The starting design is a 120-residue nanobody (VHH) modelled against a YraN family protein from Senegalimassilia, whose sequence here may cover only one domain.

Target: MVGIDTQHEAEGIAARFLTRHGYEIIARRWRCPSGTADIIARDSEELVFAGVAASRKAHPAARPVDSEKRARLESVAAAFTSRYDAECIPFRFDVVSVVIYDGSDRAMIRHHINALG

Starting design: EVQLVESGGGLVQPGGSLRLSCAASGFTFSSYDMAWFRQAPGKEREFVAESSTSGKTKYGASVVGRFTMSRDDSKNTVYLQMNSLRAEDTAVYYCAAGETEGGILELLYWGQGTLVTVSS

The predicted pose of the binder on its target:
């Protein structure tokens, strides 16, 4: 578990990364009773709920998400789409892994499209 | 498609030298900062060297004075000359390419790595 400052720094890196790669950032740290979406973005015609996995240790790949965590993420997506009248818009879950090195001077970024299925 | 392919790894004795290469394709090579990282078994990936688009080089404290990074834009290739090798330099060496944004080098592309073993 990384500290909140490391998580927020990684979220900023991820959002800028997605913007540079053609995504429109719709919301950050969007909260509802069932949880928080780190980044909500749009990839042409699809909503993207991107979780940011921050670390100061190398990660070889995105970690599996258990069924309970997946259910929470699906509930967050449902809350967002209901609140903003977007139920007919397809969505997916991505992970952006950010590893921060050398006192935040360097970061590794990996984007795992459709990482939760 | 962006590709970074490292080569030149192998077995070498302490005090020896080795030169790693990383061939890049799929992006405008001169527009990206290039870096070498390494990861020893059971340890975190650590910074080794960086060559910025401005021509500046930087080195990790554990390798400064022993390793030299260079780039050849005509061949889309970066090199890491490793001298005075020590057992502690045993690691998988990774080439990476990125852009500096907000004072942070953001490493977007990584190679598969090349193994360097320094052993008697």
């Amino acid at each position: 578990m990384v500290g909140i400052d490391t998580q927020h720094e990684a979220e900023g890196i991820a959002a800028r990364f997605l913007t540079r790669h053609g995504y429109e950032i719709i919301a950050r740290r969007w909260r509802c009773p069932s949880g928080t979406a780190d980044i909500i973005a749009r990839d042409s015609e699809e909503l993207v709920f991107a979780g940011v996995a921050a670390s100061r240790k190398a990660h070889p790949a995105a970690r599996p998400v258990d069924s309970e965590k997946r259910a929470r993420l699906e509930s967050v997506a449902a809350a967002f789409t209901s609140r903003y009248d977007a139920e007919c818009i397809p969505f997916r879950f991505d992970v952006v892994s950010v590893v921060i090195y050398d006192g935040s001077d360097r970061a590794m970024i990996r984007h795992h499209i459709n990482a939760l299925g | 498609e962006v590709q970074l392919v490292e080569s030149g790894g192998g077995l070498v004795q302490p005090g020896g030298s080795l030169r790693l290469s990383c061939a890049a394709s799929g992006f405008t090579f001169s527009s990206y900062d290039m870096a070498w990282f390494r990861q020893a078994p059971g340890k975190e990936r650590e910074f080794v060297a960086e060559s910025s688009t401005s021509g500046k080089t930087k080195y990790g404290a554990s390798v400064v004075g022993r390793f030299t990074m260079s780039r050849d834009d005509s061949k889309n290739t970066v090199y890491l000359q490793m001298n005075s090798l020590r057992a502690e330099d045993t690691a998988v060496y990774y080439c990476a390419a990125g852009e500096t944004e907000g004072g942070i080098l953001e490493l977007l592309y990584w190679g598969q790595g090349t193994l360097v073993t320094v052993s008697s």

Residues are numbered sequentially along each chain, not by an antibody scheme. All structures and effects on binding come from computation, not laboratory measurement.

The binder's CDR3 lies along a target strand, with L105 and L107 forming backbone hydrogen bonds to target D105, A107 and I109. It also meets a target helix: binder I104 packs on I13, L108 packs on F17, and E99 and E106 form salt bridges with R20. Target R106 lies against framework residues F37 and F47 and pairs with E50 of CDR2, while binder W110 covers target Y101 and M108. Each variant is compared with the parent sequence, the best design up to that point.

## Variant 1: I104K

I104K is predicted to be unfavorable for binding. The binder's isoleucine packs on target I13, D105 and R106, whereas the lysine variant has no reliable placement. A positive charge probably suits neither the hydrophobic I13 nor the neighboring arginine.

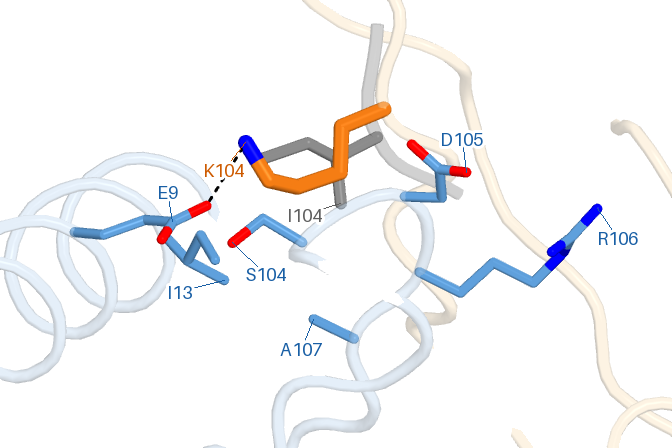
I104K near target I13, D105 and R106, with the old side chain gray, the new one orange and target residues blue. Only one of the repeated predictions is pictured each time, with dashes for its possible hydrogen bonds; the text goes by what most predictions agree on, which may be fewer bonds.

## Variant 2: G103L+I104T

The modelled interaction with the target suffers in the G103L+I104T variant, and its pose is uncertain. Binder G103 only grazes target D105, so leucine adds bulk where there was little contact, while threonine offers less nonpolar surface to target I13. Either could be responsible.

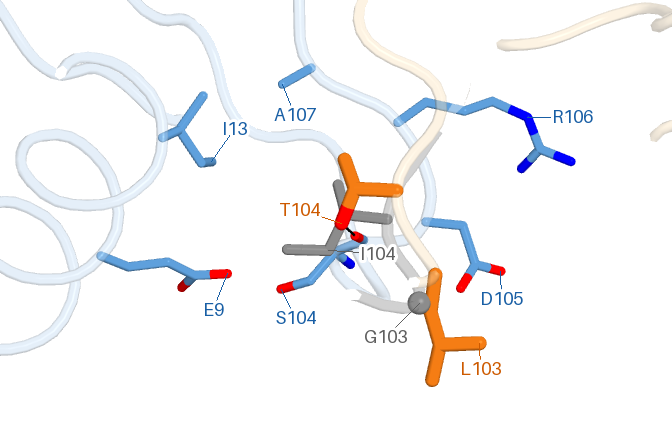
G103L+I104T near target I13, D105 and R106.

## Variant 3: I104M+Y109M

Once I104M+Y109M is made, the predicted interaction is undermined, and no dependable pose emerges. Methionine is hydrophobic but more flexible than the isoleucine resting on target I13. Binder Y109 has no consistent target contact, yet its share in the loss cannot be excluded.

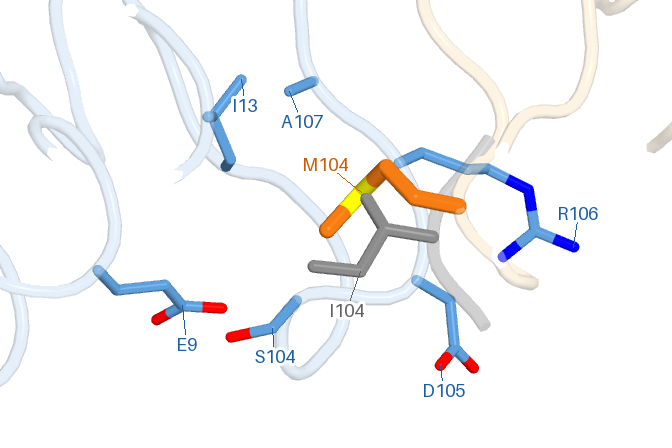
I104M near target I13, D105 and R106.

## Variant 4: L107Q

L107Q brings a large decrease in predicted binding. Binder L107 hydrogen-bonds through its backbone to target A107 and I109 and packs on A107. Glutamine could make the same backbone bonds, so the failure to dock convincingly suggests that the side chain also matters.

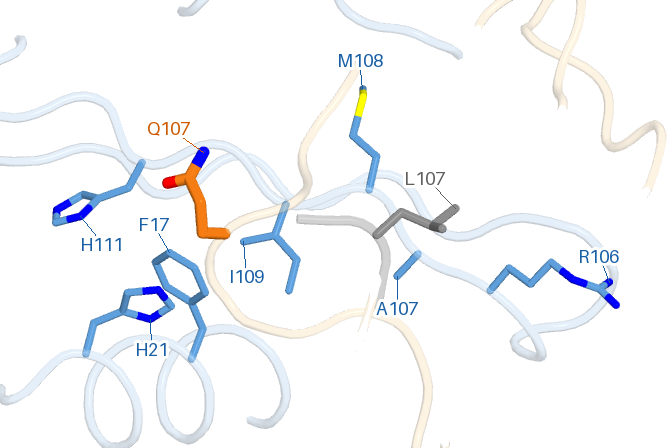
L107Q, laid onto the earlier design's pose, near target A107, M108 and I109.

## Variant 5: Y109L

Predicted affinity is sharply down for Y109L, which has no well-defined pose. Binder Y109 makes no stable contact with the target, so the contacts do not explain this result. The tyrosine may help hold CDR3 in shape.

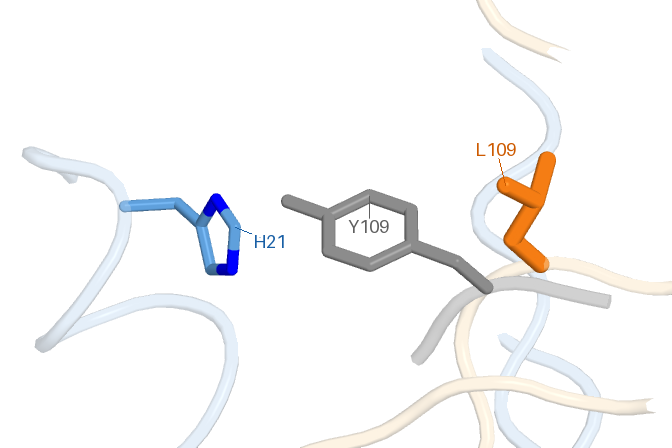
Y109L near target H21.

## Variant 6: L107Y

Relative to the parent sequence, L107Y makes the modelled interaction weaker. The binder's pairing with target A107 and I109 can no longer be established with confidence. An aromatic ring is plausibly too bulky for the space leucine occupies against target A107.

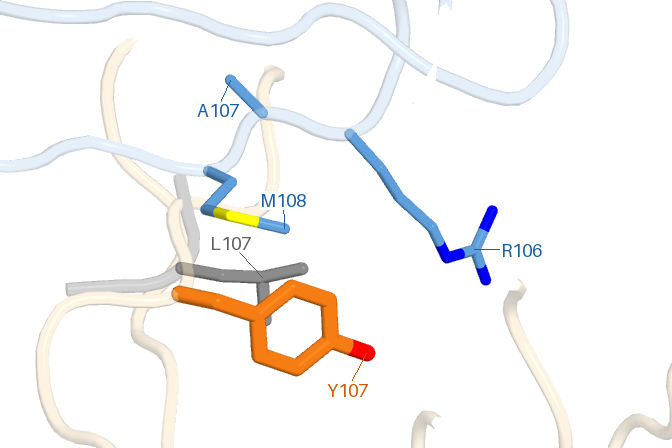
L107Y near target R106, A107 and M108.

## Variant 7: L105S+L107M

L105S+L107M is predicted to be highly unfavorable for binding, and the complex is poorly defined. Both strand-pairing leucines of the binder change at once. Serine removes most of the side chain that packs on target R106, and methionine alters the shape presented to target A107. Their effects cannot be separated.

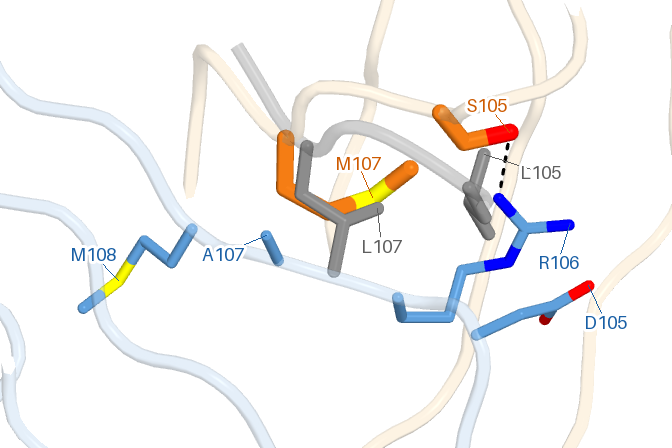
L105S+L107M near target D105, R106 and A107.

## Variant 8: L107Y+Y109F

The computed interaction suffers severely in the L107Y+Y109F variant, again without a trustworthy pose. Tyrosine replaces the leucine on target A107, and binder position 109 loses its hydroxyl. The loss exceeds that of L107Y alone, hinting that an aromatic ring at 109 is not sufficient, at least in this background.

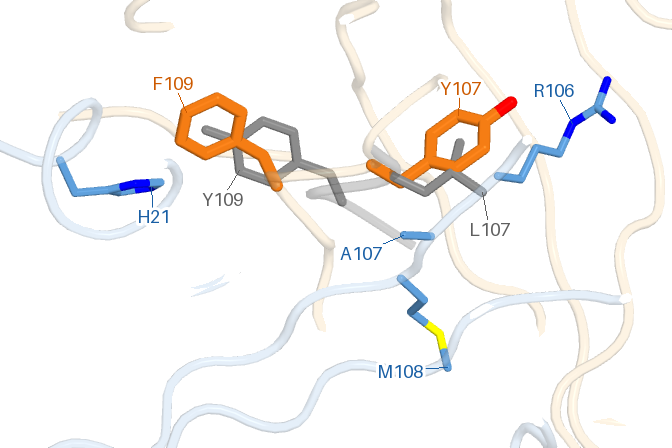
L107Y+Y109F near target H21, R106, A107 and M108.

## Variant 9: I104H

Once I104H is made, the predicted interaction is badly undermined, and the binder's placement becomes unreliable. A flat, polar imidazole is probably a poor replacement for the aliphatic side chain that packs on target I13, D105 and R106.

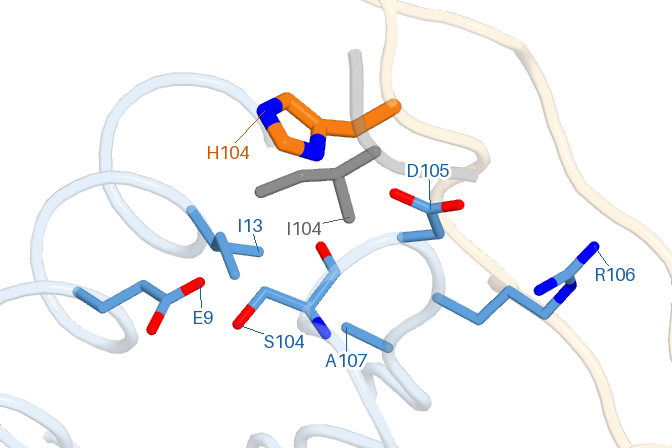
I104H near target I13, D105 and R106.

## Variant 10: E101D+I104L

E101D+I104L brings an increase in predicted binding. Binder E101 barely reaches target R16 and R20, whereas D101 forms salt bridges with both and packs on R20. The shorter side chain apparently positions its carboxylate better. Binder L104 keeps the isoleucine's contacts and adds target A107. Either substitution may contribute, and both enter the parent sequence.

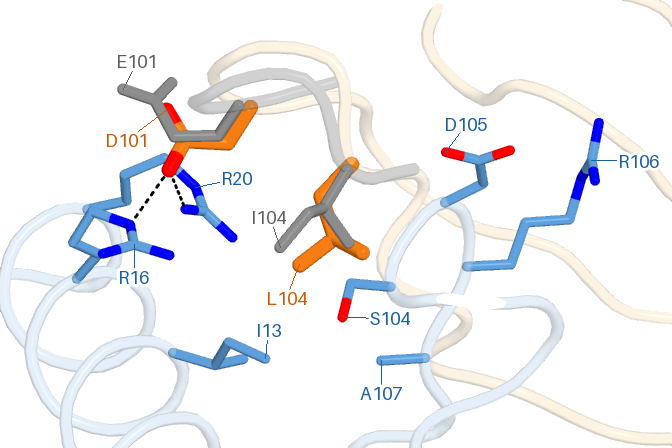
E101D+I104L near target I13, R16, R20 and A107.

## Variant 11: L107P+L108N

Predicted affinity is sharply down for L107P+L108N, with no credible pose. Proline lacks the amide hydrogen used in strand pairing, which binder L107 makes with target A107 and I109. Asparagine puts a polar group where binder L108 packs on target F17. Both are plausible liabilities.

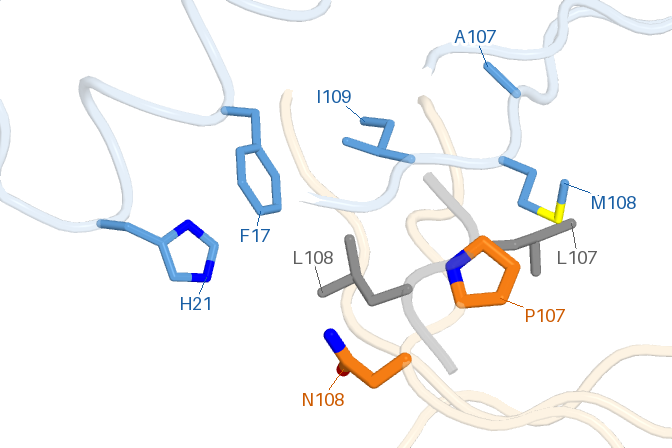
L107P+L108N near target F17, A107 and I109.

## Variant 12: L105F+L108G

Relative to the parent sequence, L105F+L108G makes the modelled interaction much weaker and leaves the docking unresolved. Phenylalanine may crowd target R106, where binder L105 packs, and glycine removes the side chain resting on target F17. Neither effect is isolated.

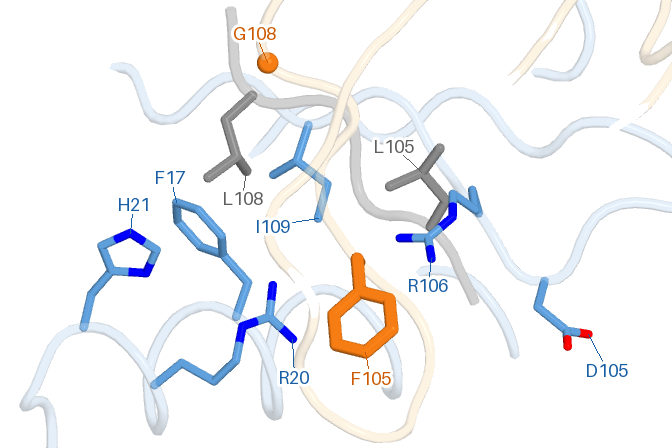
L105F+L108G near target F17, D105 and R106.

## Variant 13: K58F+L104P

K58F+L104P is predicted to be highly unfavorable for binding, and no reliable pose is found. Replacing binder K58 removes a like charge near target R106, which might be expected to help. However, proline replaces the leucine on target I13 and restricts the backbone just before the paired strand. It may outweigh any electrostatic relief, though the phenylalanine could also be harmful.

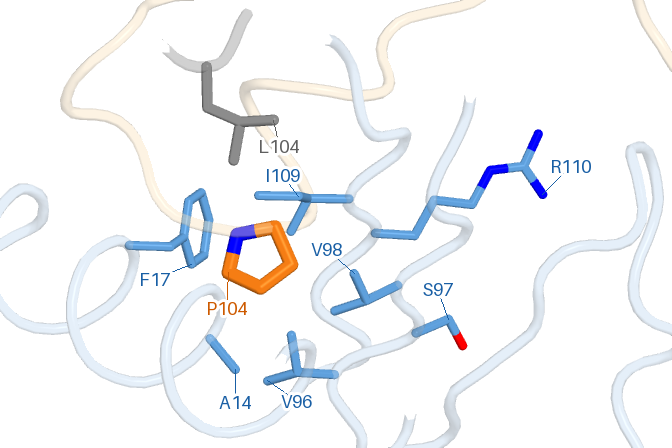
L104P, laid onto the earlier design's pose, near target A14, F17 and I109.

## Variant 14: G103S+E106I

The modelled interaction benefits in the G103S+E106I variant. Binder position 106 gives up its salt bridge with target R20, keeps its contact with I109 and gains F17, suggesting that this patch suits a hydrophobic residue. Binder S103, like the glycine, only brushes target D105.

Elsewhere, binder E99 gains a hydrogen bond and packing with target H21, and T100 gains a backbone hydrogen bond to target R20. Binder L104 loses target D105 and A107, and R45 loses target A58. The contacts point toward E106I without isolating it, and both substitutions are carried forward.

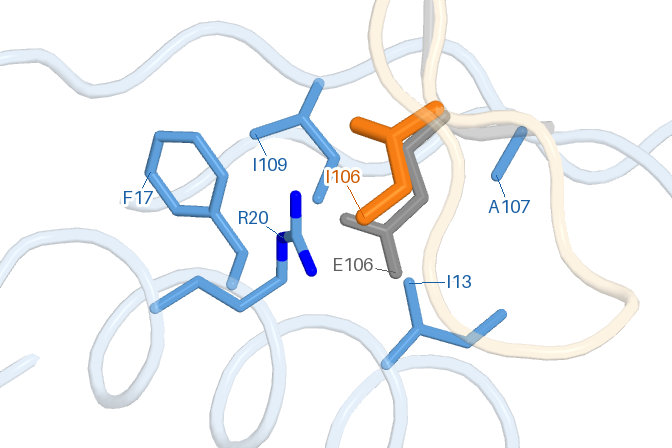
E106I near target F17, R20 and I109.

## Variant 15: D101Y+L104I

Once D101Y+L104I is made, the predicted interaction is severely undermined. Binder Y101 keeps the backbone hydrogen bond to target R16 and packs on R16, F17 and R20, but loses the aspartate's salt bridge with R16. Binder I104 retains target I13 and R106 and adds D105. The bonds from binder E99 to target H21 and from T100 to target R20 also disappear. Extra packing seemingly fails to compensate for these polar contacts, although the reversion at 104 may contribute.

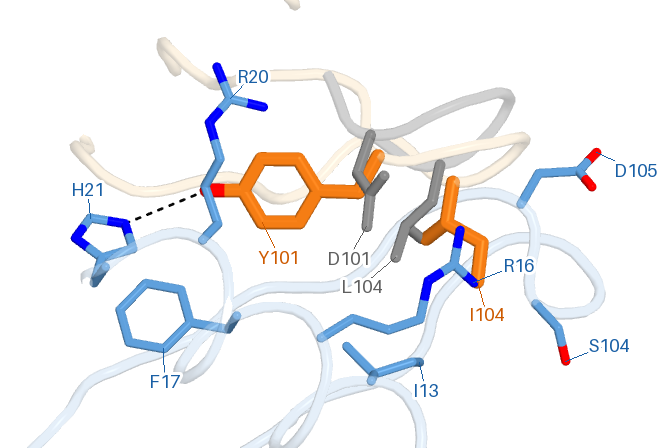
D101Y+L104I near target I13, R16, F17 and R20.

## Variant 16: L105I+L108Y

L105I+L108Y brings a large decrease in predicted binding and an indeterminate pose. Isoleucine moves the branch point next to the backbone that pairs with target D105 and A107, while tyrosine enlarges the side chain on target F17. Hydrophobicity alone seems insufficient at one or both positions.

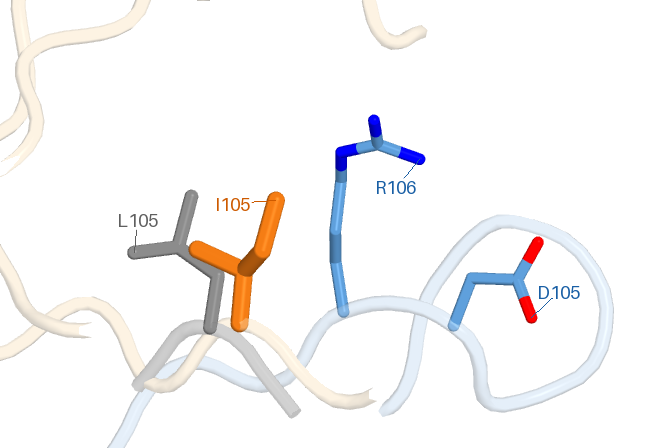
L105I near target D105 and R106.

## Variant 17: L107P

Predicted affinity is sharply down for L107P, which cannot be placed with confidence. Proline alone is thus enough to disrupt the modelled complex, probably because it cannot maintain both of the binder's backbone hydrogen bonds to target A107 and I109.

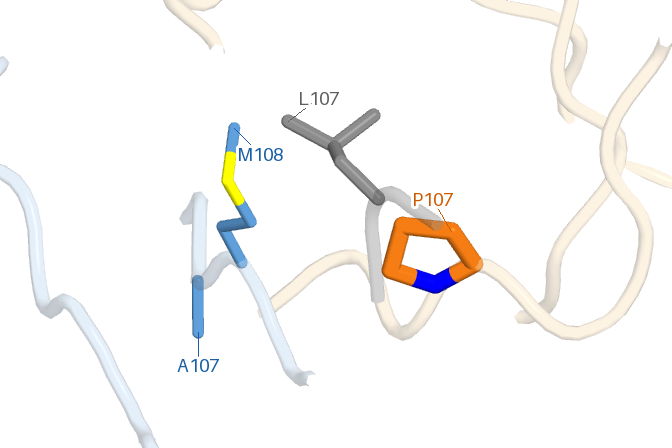
L107P near target A107 and M108.

## Variant 18: T100R

Relative to the parent sequence, T100R makes the modelled interaction stronger, and the substitution is retained. Binder R100 makes the same backbone hydrogen bond to target R20 as the threonine, while binder L105 loses its packing on target R106. With no new contact, the interface does not account for the gain.

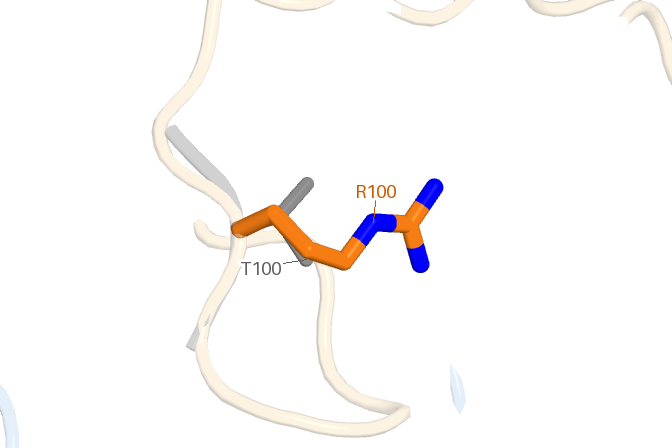
T100R, with no target residue close enough to be drawn.

## Variant 19: L108I

L108I is predicted to be about neutral for binding. Either side chain packs on target F17. Binder D101 gains packing on target R16 and a salt bridge with R20, and L104 gains target D105. Against this, the backbone bonds from binder R100 and D101 to target R20 and R16 are lost, as is binder F37's contact with target R106. These shifts appear to cancel, and the parent sequence keeps L108.

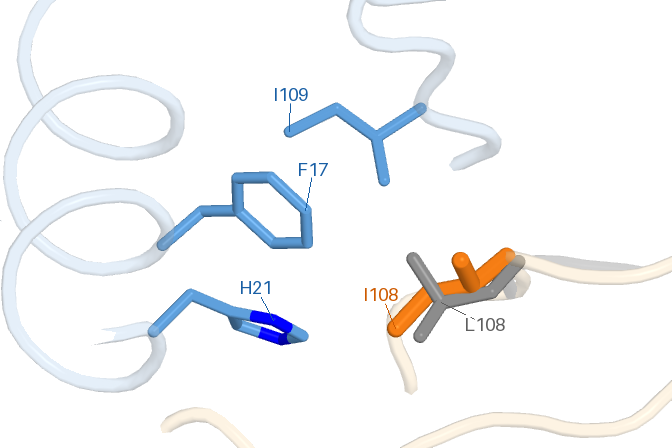
L108I near target F17, H21 and I109.

## Final design and target preferences

The best design is variant 18, which carries T100R+E101D+G103S+I104L+E106I. Its predicted binding is far better than that of the starting design, and its interface is modelled with confidence.

Final design: EVQLVESGGGLVQPGGSLRLSCAASGFTFSSYDMAWFRQAPGKEREFVAESSTSGKTKYGASVVGRFTMSRDDSKNTVYLQMNSLRAEDTAVYYCAAGERDGSLLILLYWGQGTLVTVSS

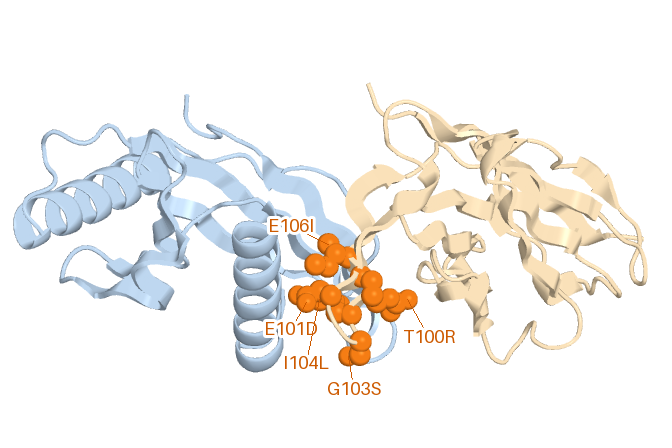
The final complex, with the target pale blue, the binder pale orange and side chains that differ from the start as orange spheres.

The predictions favor a CDR3 that pairs its backbone with target D105, A107 and I109, with leucine at binder positions 105 and 107. Aliphatic side chains flank this pairing: leucine at 104 against target I13, isoleucine at 106 against target F17 and I109, and leucine or isoleucine at 108 against target F17.

The target's basic residues suit well-placed acids, with binder D101 at R16, E99 at R20 and E50 at R106. The preferences at binder 101, 104 and 106, like S103, rest on paired substitutions, and R100 is favored for no evident reason. Binder F37, F47 and W110 cover target Y101, R106 and M108 between them, but are never varied.

The predictions argue against lysine or histidine at binder 104, proline, glutamine or tyrosine at 107, and probably the loss of the acid at 101. They also favor keeping binder Y109, even though it has no steady contact with the target.